Mutating a minibinder against TTE2621

The target is the UPF0735 ACT domain-containing protein TTE2621 from Clostridia.

Target sequence: MGEDGKLYIVREEILSDSIKKTIKVKELLESGKAKTINEAVKQVGISRSAFYKYRDYVFPFSKFSKGKIITFSMVLEHMPGVLSSILDVVAKERGNVVTINQSIPSMGVASVTISIDTQYMEISIEDFIEELSKQPGVRKIEVLGE

Starting binder: GEEQLSLSKFERDGKIYNRLELFEIDENGNKKLLGSLEFPVPPEVQEKASKPRQLSFAFEILAVSPEAVDVEIFYKVGGEKYTQKIRLKRQ

Structure prediction before any mutation:
């Protein structure tokens, strides 16, 4: 019935032309820039048969990060630059901050909740959280969900 | 109760605004609004972004007093950083 579906992450540069085009077709359909498969394959320059050959086997990396609003909670040291450095990581990874809630600091720490639109992030949520946890002044971090 | 400062962005008439709110949260998790301010992002930021998702933002609390909370808002858009200082008066 189902074969094992080991998944691998590879850089675009080594993908065959047909695989790159298959991903482009899926992106056109997802964004609505093409309304039918026939339109999309013609725009990209790939045959329908080649598209169907790869369609269910290759995915843009962004599919594994939710294209949703993700909320996470942090306990931060209340020091100049701590929250700003977190912003730098979010921006570097193409996260878009929607809302920031911060408690008034007590005993040198503050609770911060950030909601991020992850639509354009290429890194996994797990790797993103790990990167944030390594920033100076981050005492605790966890995902609360959407 | 515990006080919490909330910053969010919204769009009105093609411009990006901030909404900065101060809440008091009681034992049951109920929020009471203690102060609110809506204001546009700086003109320099407006020129580089037409949608809230095109910019990153954060803030730092500079001072807390019985009268107000002072914050510095940071924006990053197009690889450049901008700042804006805001005083939110308690009501």
């Amino acid at each position: 019935m189902g074969e094992d579906g080991k998944l691998y992450i590879v850089r675009e540069e080594i993908l065959s032309d047909s695989i790159k085009k298959t991903i482009k077709v899926k992106e056109l359909l997802e964004s609505g820039k093409a309304k039918t498969i026939n339109e999309a394959v013609k725009q990209v320059g790939i045959s329908r048969s080649a598209f169907y050959k790869y369609r269910d086997y290759v995915f843009p990396f962004s599919k594994f990060s939710k294209g949703k609003i993700i909320t996470f909670s942090m306990v931060l040291e209340h020091m100049p630059g701590v929250l700003s450095s977190i912003l730098d990581v979010v921006a570097k990874e193409r996260g878009n901050v929607v809302t920031i809630n911060q408690s008034i600091p007590s005993m040198g720490v503050a609770s911060v909740t950030i909601s991020i639109d992850t639509q354009y992030m290429e890194i996994s949520i797990e790797d993103f959280i790990e990167e944030l946890s390594k920033q100076p002044g981050v005492r605790k971090i966890e995902v609360l969900g959407e | 109760g515990e006080e919490q400062l909330s910053l969010s962005k919204f769009e009105r008439d093609g411009k990006i605004y901030n909404r900065l709110e101060l809440f008091e949260i009681d034992e049951n998790g109920n929020k009471k609004l203690l102060g609110s301010l809506e204001f546009p992002v700086p003109p320099e930021v407006q020129e580089k972004a037409s949608k809230p998702r095109q910019l990153s933002f954060a803030f730092e609390i500079l001072a807390v007093s019985p009268e107000a909370v002072d914050v510095e808002i940071f924006y990053k858009v197009g690889g450049e950083k901008y700042t804006q200082k805001i005083r939110l008066k308690r009501q």

All structures and binding changes here come from a model's predictions for each variant, not from measurement.

The first mutant carries p.Lys76His and p.Lys81Arg, replacing binder lysines that only graze target Asp88. It is expected to bind about as avidly as the starting design, which stays. His76 rests against target Asp88 and Ala91, and Arg81 hydrogen-bonds to target Ser84, but these contacts on the helix apparently add little overall.

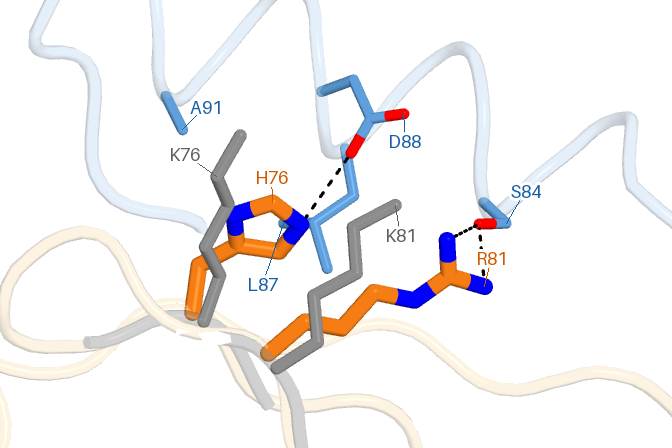
Binder p.Lys76His and p.Lys81Arg near target Ser84, Leu87, Asp88 and Ala91, with old side chains gray, new ones orange and target residues blue. Dashes in these pictures mark polar contacts in a single prediction; a bond that most other predictions lack is treated as absent in the text.

Next, p.Phe74Ile replaces a binder ring with no steady target contact. Predicted binding is equivalent, so the starting design stays. Ile74 just brushes target Ser84, probably too peripheral a contact to matter.

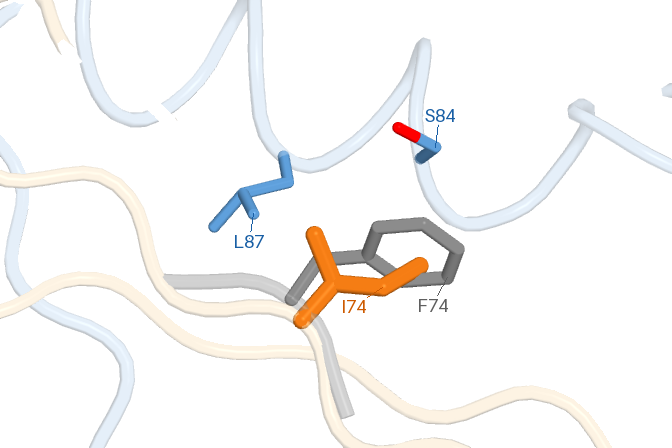
Binder p.Phe74Ile near target Ser84 and Leu87.

The mutation p.Leu5Tyr falls in the binder's first strand, where Leu5 pairs backbone to backbone with target Gln102. Predicted affinity drops, and the mutant is set aside. Tyr5 keeps that pairing and leans on target Ile104, but binder Glu3 loses its backbone bond to Ile104. The larger ring may pry up the end of the strand.

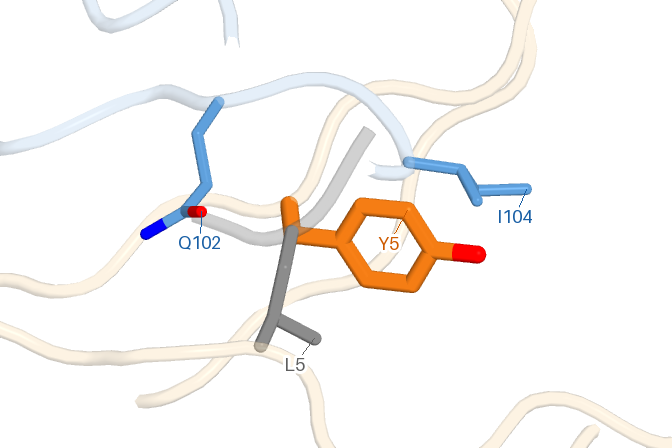
Binder p.Leu5Tyr beside target Gln102 and Ile104.

Another mutant combines p.Ser6Phe and p.Ile61Glu. Binder Ser6 hydrogen-bonds to target Asn101, while Ile61 lightly meets target His78 and the stretch from Gln102 to Pro105. The mutant is expected to bind far less avidly than the best design so far and is dropped. The model cannot place it reliably. Either losing the serine's hydrogen bond or putting a charge near the nonpolar target Ile104 and Pro105 could be responsible.

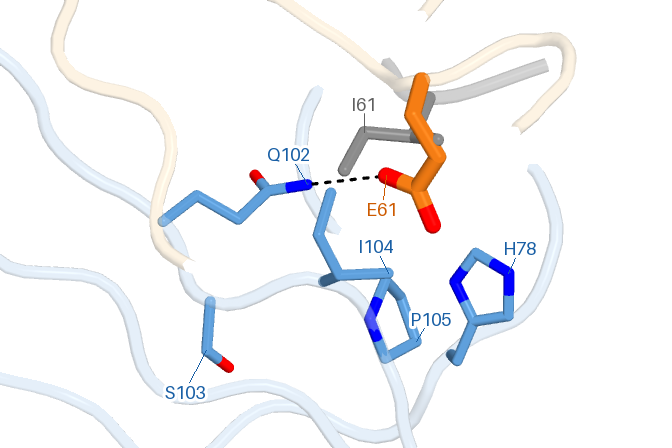
Binder p.Ile61Glu near target His78, Gln102, Ile104 and Pro105.

The pair p.Glu3Asp and p.Leu7Arg alters binder residues whose backbones bond to target Ile104 and Ile100, respectively. It produces looser predicted binding and is not kept. Both backbone pairings survive, so the contacts offer no clear explanation, though a charged arginine may sit poorly beside the hydrophobic Ile100.

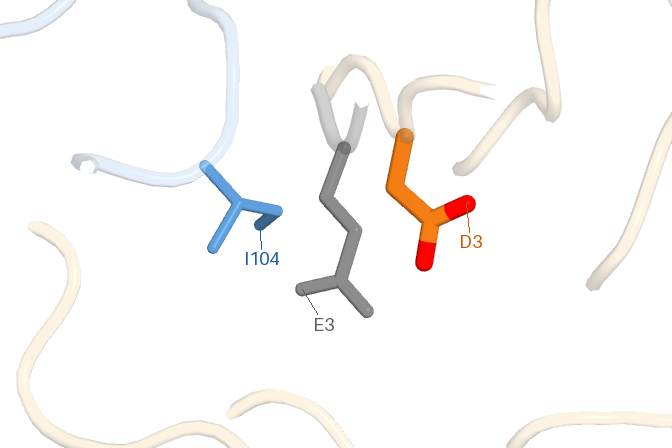
Binder p.Glu3Asp beside target Ile104.

With p.Phe59Tyr and p.Lys81Tyr, the binder changes a fourth-strand ring lying against target Ile100 and Gln102, and a lysine at the edge of target Asp88. Predicted affinity is level, and neither mutation is retained. Tyr59 keeps the packing and hydrogen-bonds to the backbone of both its neighbors, while Tyr81 bonds to Asp88. The new bonds may only repay the cost of stripping water from the polar groups.

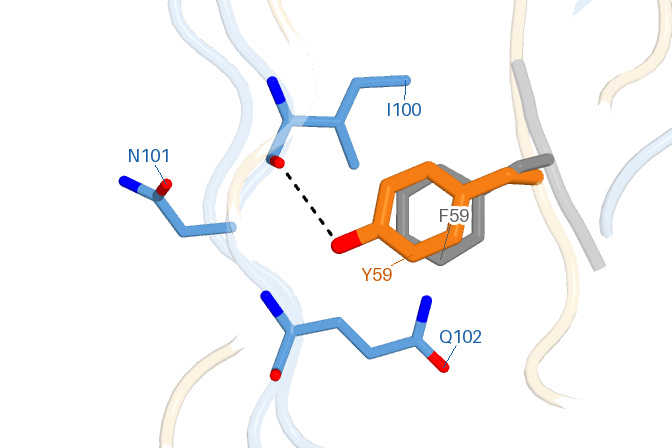
Binder p.Phe59Tyr beside target Ile100, Asn101 and Gln102.

The next mutant has p.Leu5His and p.Phe59Trp, at binder residues that both meet target Gln102, with Phe59 also covering target Ile100. It is expected to bind much less avidly than the best design so far and is discarded. No dependable complex emerges. A more polar residue at 5 or an oversized ring at 59 could each disturb the fit along the target strand.

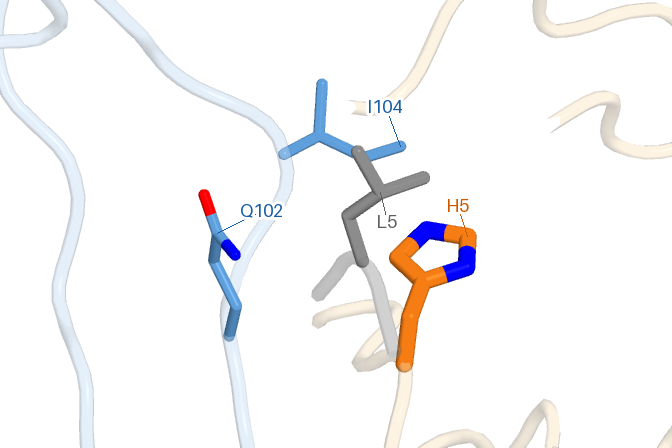
Binder p.Leu5His near target Gln102 and Ile104.

A single mutation, p.Phe59Leu, shrinks the binder side chain over target Ile100 and Gln102. Modelled binding is comparable, and Phe59 stays. Leu59 makes only glancing contact with those residues and target Leu83, while binder Ile61 now meets target Pro105. An aromatic ring seems dispensable here.

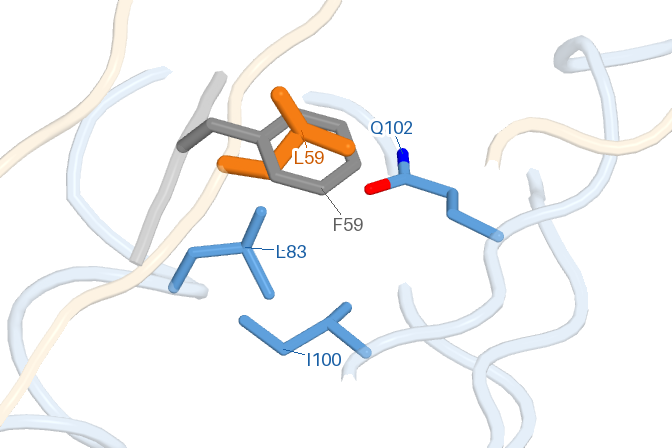
Binder p.Phe59Leu near target Leu83, Ile100 and Gln102.

In p.Glu60Ile, the binder gives up a glutamate that rests on target Pro80 and hydrogen-bonds to the backbone of target Gly81. Predicted affinity holds steady, so the mutation is not adopted. Ile60 lies along target His78, Met79 and Pro80, and binder Ile61 gains a backbone bond to His78. This new fit against the loop may offset the lost hydrogen bond.

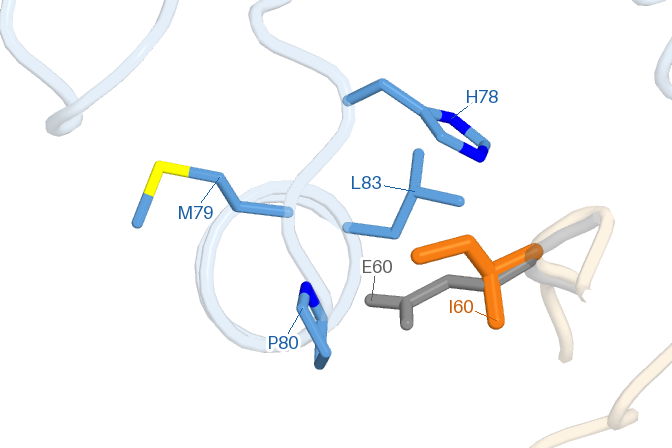
Binder p.Glu60Ile near target His78, Met79, Pro80 and Leu83, with the old binder superposed on the new pose.

Now p.Lys81Tyr appears alone, replacing the binder lysine that skims target Asp88. The mutant is expected to bind about as avidly as the best design so far, which remains in place. Tyr81 again hydrogen-bonds to Asp88, a bond probably too exposed to water to be worth much.

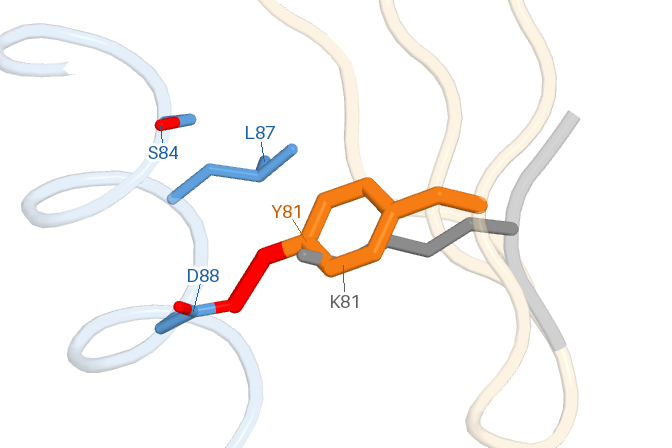
Binder p.Lys81Tyr near target Ser84, Leu87 and Asp88.

The mutation p.Gln4Met changes a first-strand binder residue lying against target Asn101. It produces tighter predicted binding and becomes the best design so far. Met4 keeps that contact. Further along, binder Leu7 settles against target Ile100, and binder Lys9 bonds to target Asn96 and pairs with the backbone of target Val98. Methionine is about as long as glutamine but easier to remove from water, which may help the strand seat closely.

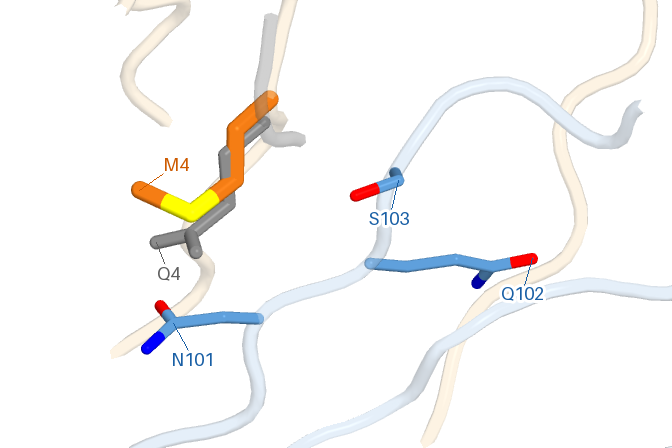
Binder p.Gln4Met beside target Asn101, Gln102 and Ser103.

On the Met4 background come p.Ser6His and p.Phe59Leu. Binder Ser6 hydrogen-bonds to target Asn101, and Phe59 covers target Ile100 and Gln102, with a backbone bond to the latter. Predicted affinity falls, and both mutations are dropped. His6 bonds to target Asp56 and Asn101, but Leu59 retains only Ile100, and binder Lys9 loses its pairing with target Val98. Leu59 was tolerated earlier, so the bulkier histidine is suspect, though it is not tested alone.

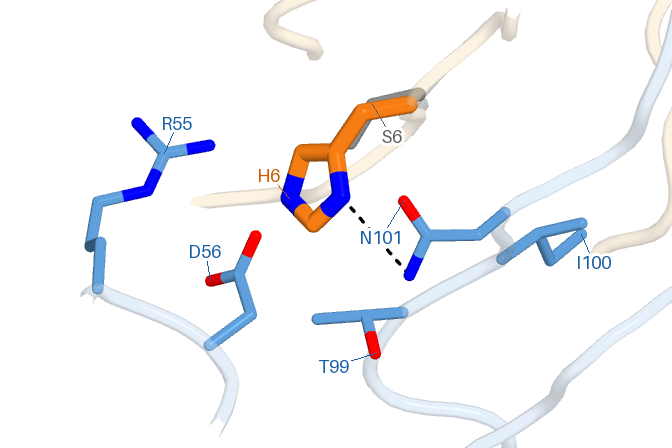
Binder p.Ser6His near target Asp56, Thr99 and Asn101, with the old binder superposed on the new pose.

Another pair, p.Leu5Gln and p.Phe57Lys, changes the binder residue paired with target Gln102 and the ring against target Val97 and Ile100. This mutant is expected to bind far less avidly than the best design so far and is not kept. Its placement on the target is uncertain. A lysine would suit that hydrophobic patch poorly, but Gln5 may share the responsibility.

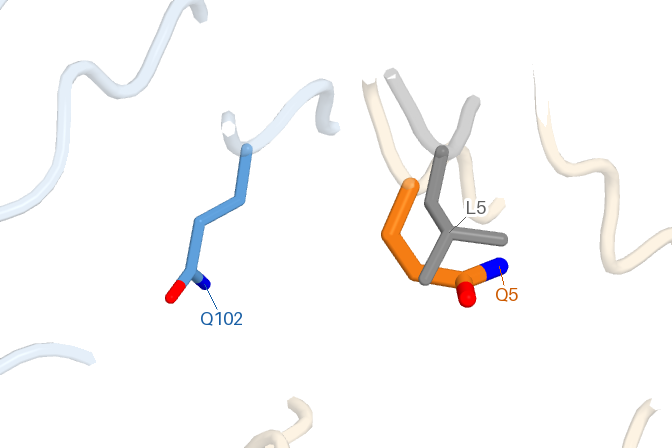
Binder p.Leu5Gln near target Gln102.

The following mutant carries p.Gln54Asp and p.Lys76Ala. In the Met4 design, binder loop residue Gln54 lies against target Arg94 and Tyr120, while Lys76 touches target Leu87 and forms a salt bridge with target Asp88. The pair produces much tighter predicted binding and joins Met4 in the best design so far. Asp54 only skims target Asn96, and Ala76 still meets Leu87. Binder Ser56 gains a bond to the backbone of target Val97, and binder Phe57 reaches target Val98, although some backbone pairing is lost nearby. Shorter side chains may let the sheet settle closer, but the contacts do not fully explain the gain, and neither mutation can be credited alone.

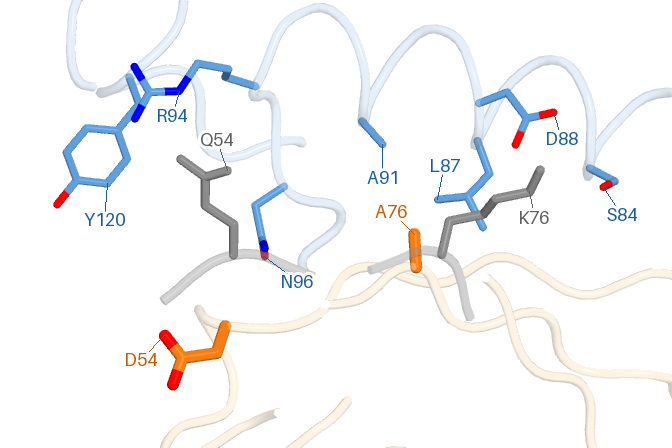
Binder p.Gln54Asp and p.Lys76Ala near target Leu87, Asp88, Arg94, Asn96 and Tyr120.

On this background, p.Leu5Asp and p.Glu60Ser are combined. Binder Leu5 pairs with target Gln102, and Glu60 now hydrogen-bonds to the target backbone from Gly81 to Ser84, where a helix begins. Predicted affinity falls sharply, and the mutant is set aside. Asp5 keeps the pairing, but Ser60 merely brushes target Leu83. Serine probably neither caps the helix like glutamate nor packs like isoleucine, and aspartate's poor fit to strands may also contribute.

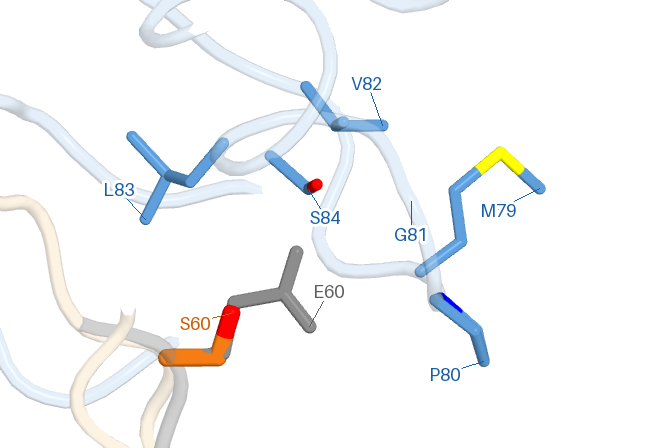
Binder p.Glu60Ser beside target Met79 through Ser84.

The mutation p.Phe57Tyr adds a hydroxyl to the binder ring lying against target Val97, Val98 and Ile100. The mutant is expected to bind far less avidly than the best design so far, so Phe57 stays. Tyr57 hydrogen-bonds to the Val98 backbone but loses Ile100, and binder Phe59 loses its backbone bond to target Gln102. Satisfying the hydroxyl may pull the ring out of its hydrophobic seat.

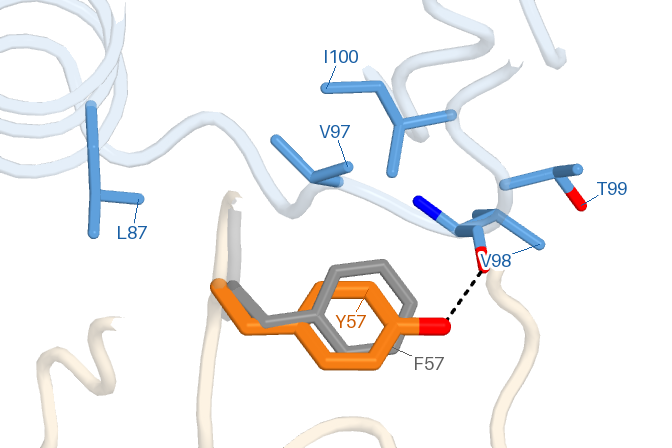
Binder p.Phe57Tyr near target Leu87, Val97, Val98 and Ile100.

The best design overall carries p.Gln4Met, p.Gln54Asp and p.Lys76Ala. Its interface is modelled with confidence, and it is predicted to bind far more tightly than the starting design.

Final binder: GEEMLSLSKFERDGKIYNRLELFEIDENGNKKLLGSLEFPVPPEVQEKASKPRDLSFAFEILAVSPEAVDVEIFYAVGGEKYTQKIRLKRQ

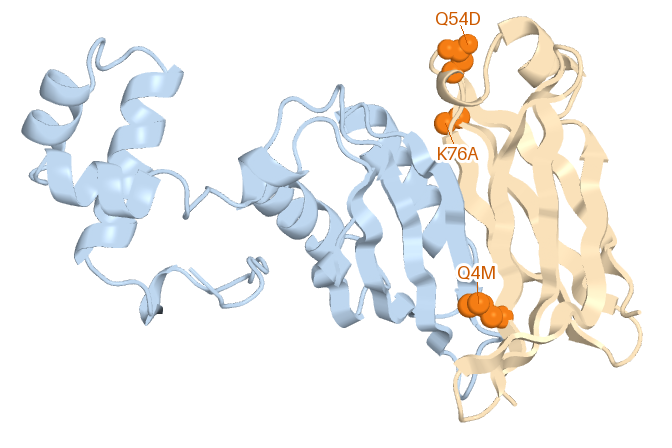
The final complex, with the target pale blue, the binder pale orange and side chains that differ from the start as orange spheres.

The predictions favor a binder that pairs backbone to backbone with target Ile100, Gln102 and Ile104 through its positions 7, 5 and 3. Along that binder strand, they favor methionine at 4, leucines at 5 and 7, and a small hydrogen-bonding serine at 6. On the binder's fourth strand, they favor phenylalanine at 57 against target Val97, Val98 and Ile100, a medium or aromatic side chain at 59, and a nonpolar one at 61. Glutamate at 60 caps the target helix, although isoleucine did as well in the starting design. Short side chains at binder 54 and 76 are favored as a pair.

The predictions argue against tyrosine at binder 5 or 57 and, less certainly because these mutations came in pairs, against polar residues at 5, bulk at 6, tryptophan at 59, serine at 60 and charge at 7, 57 or 61. Extra hydrogen bonds to target Ser84 or Asp88 bring no predicted benefit.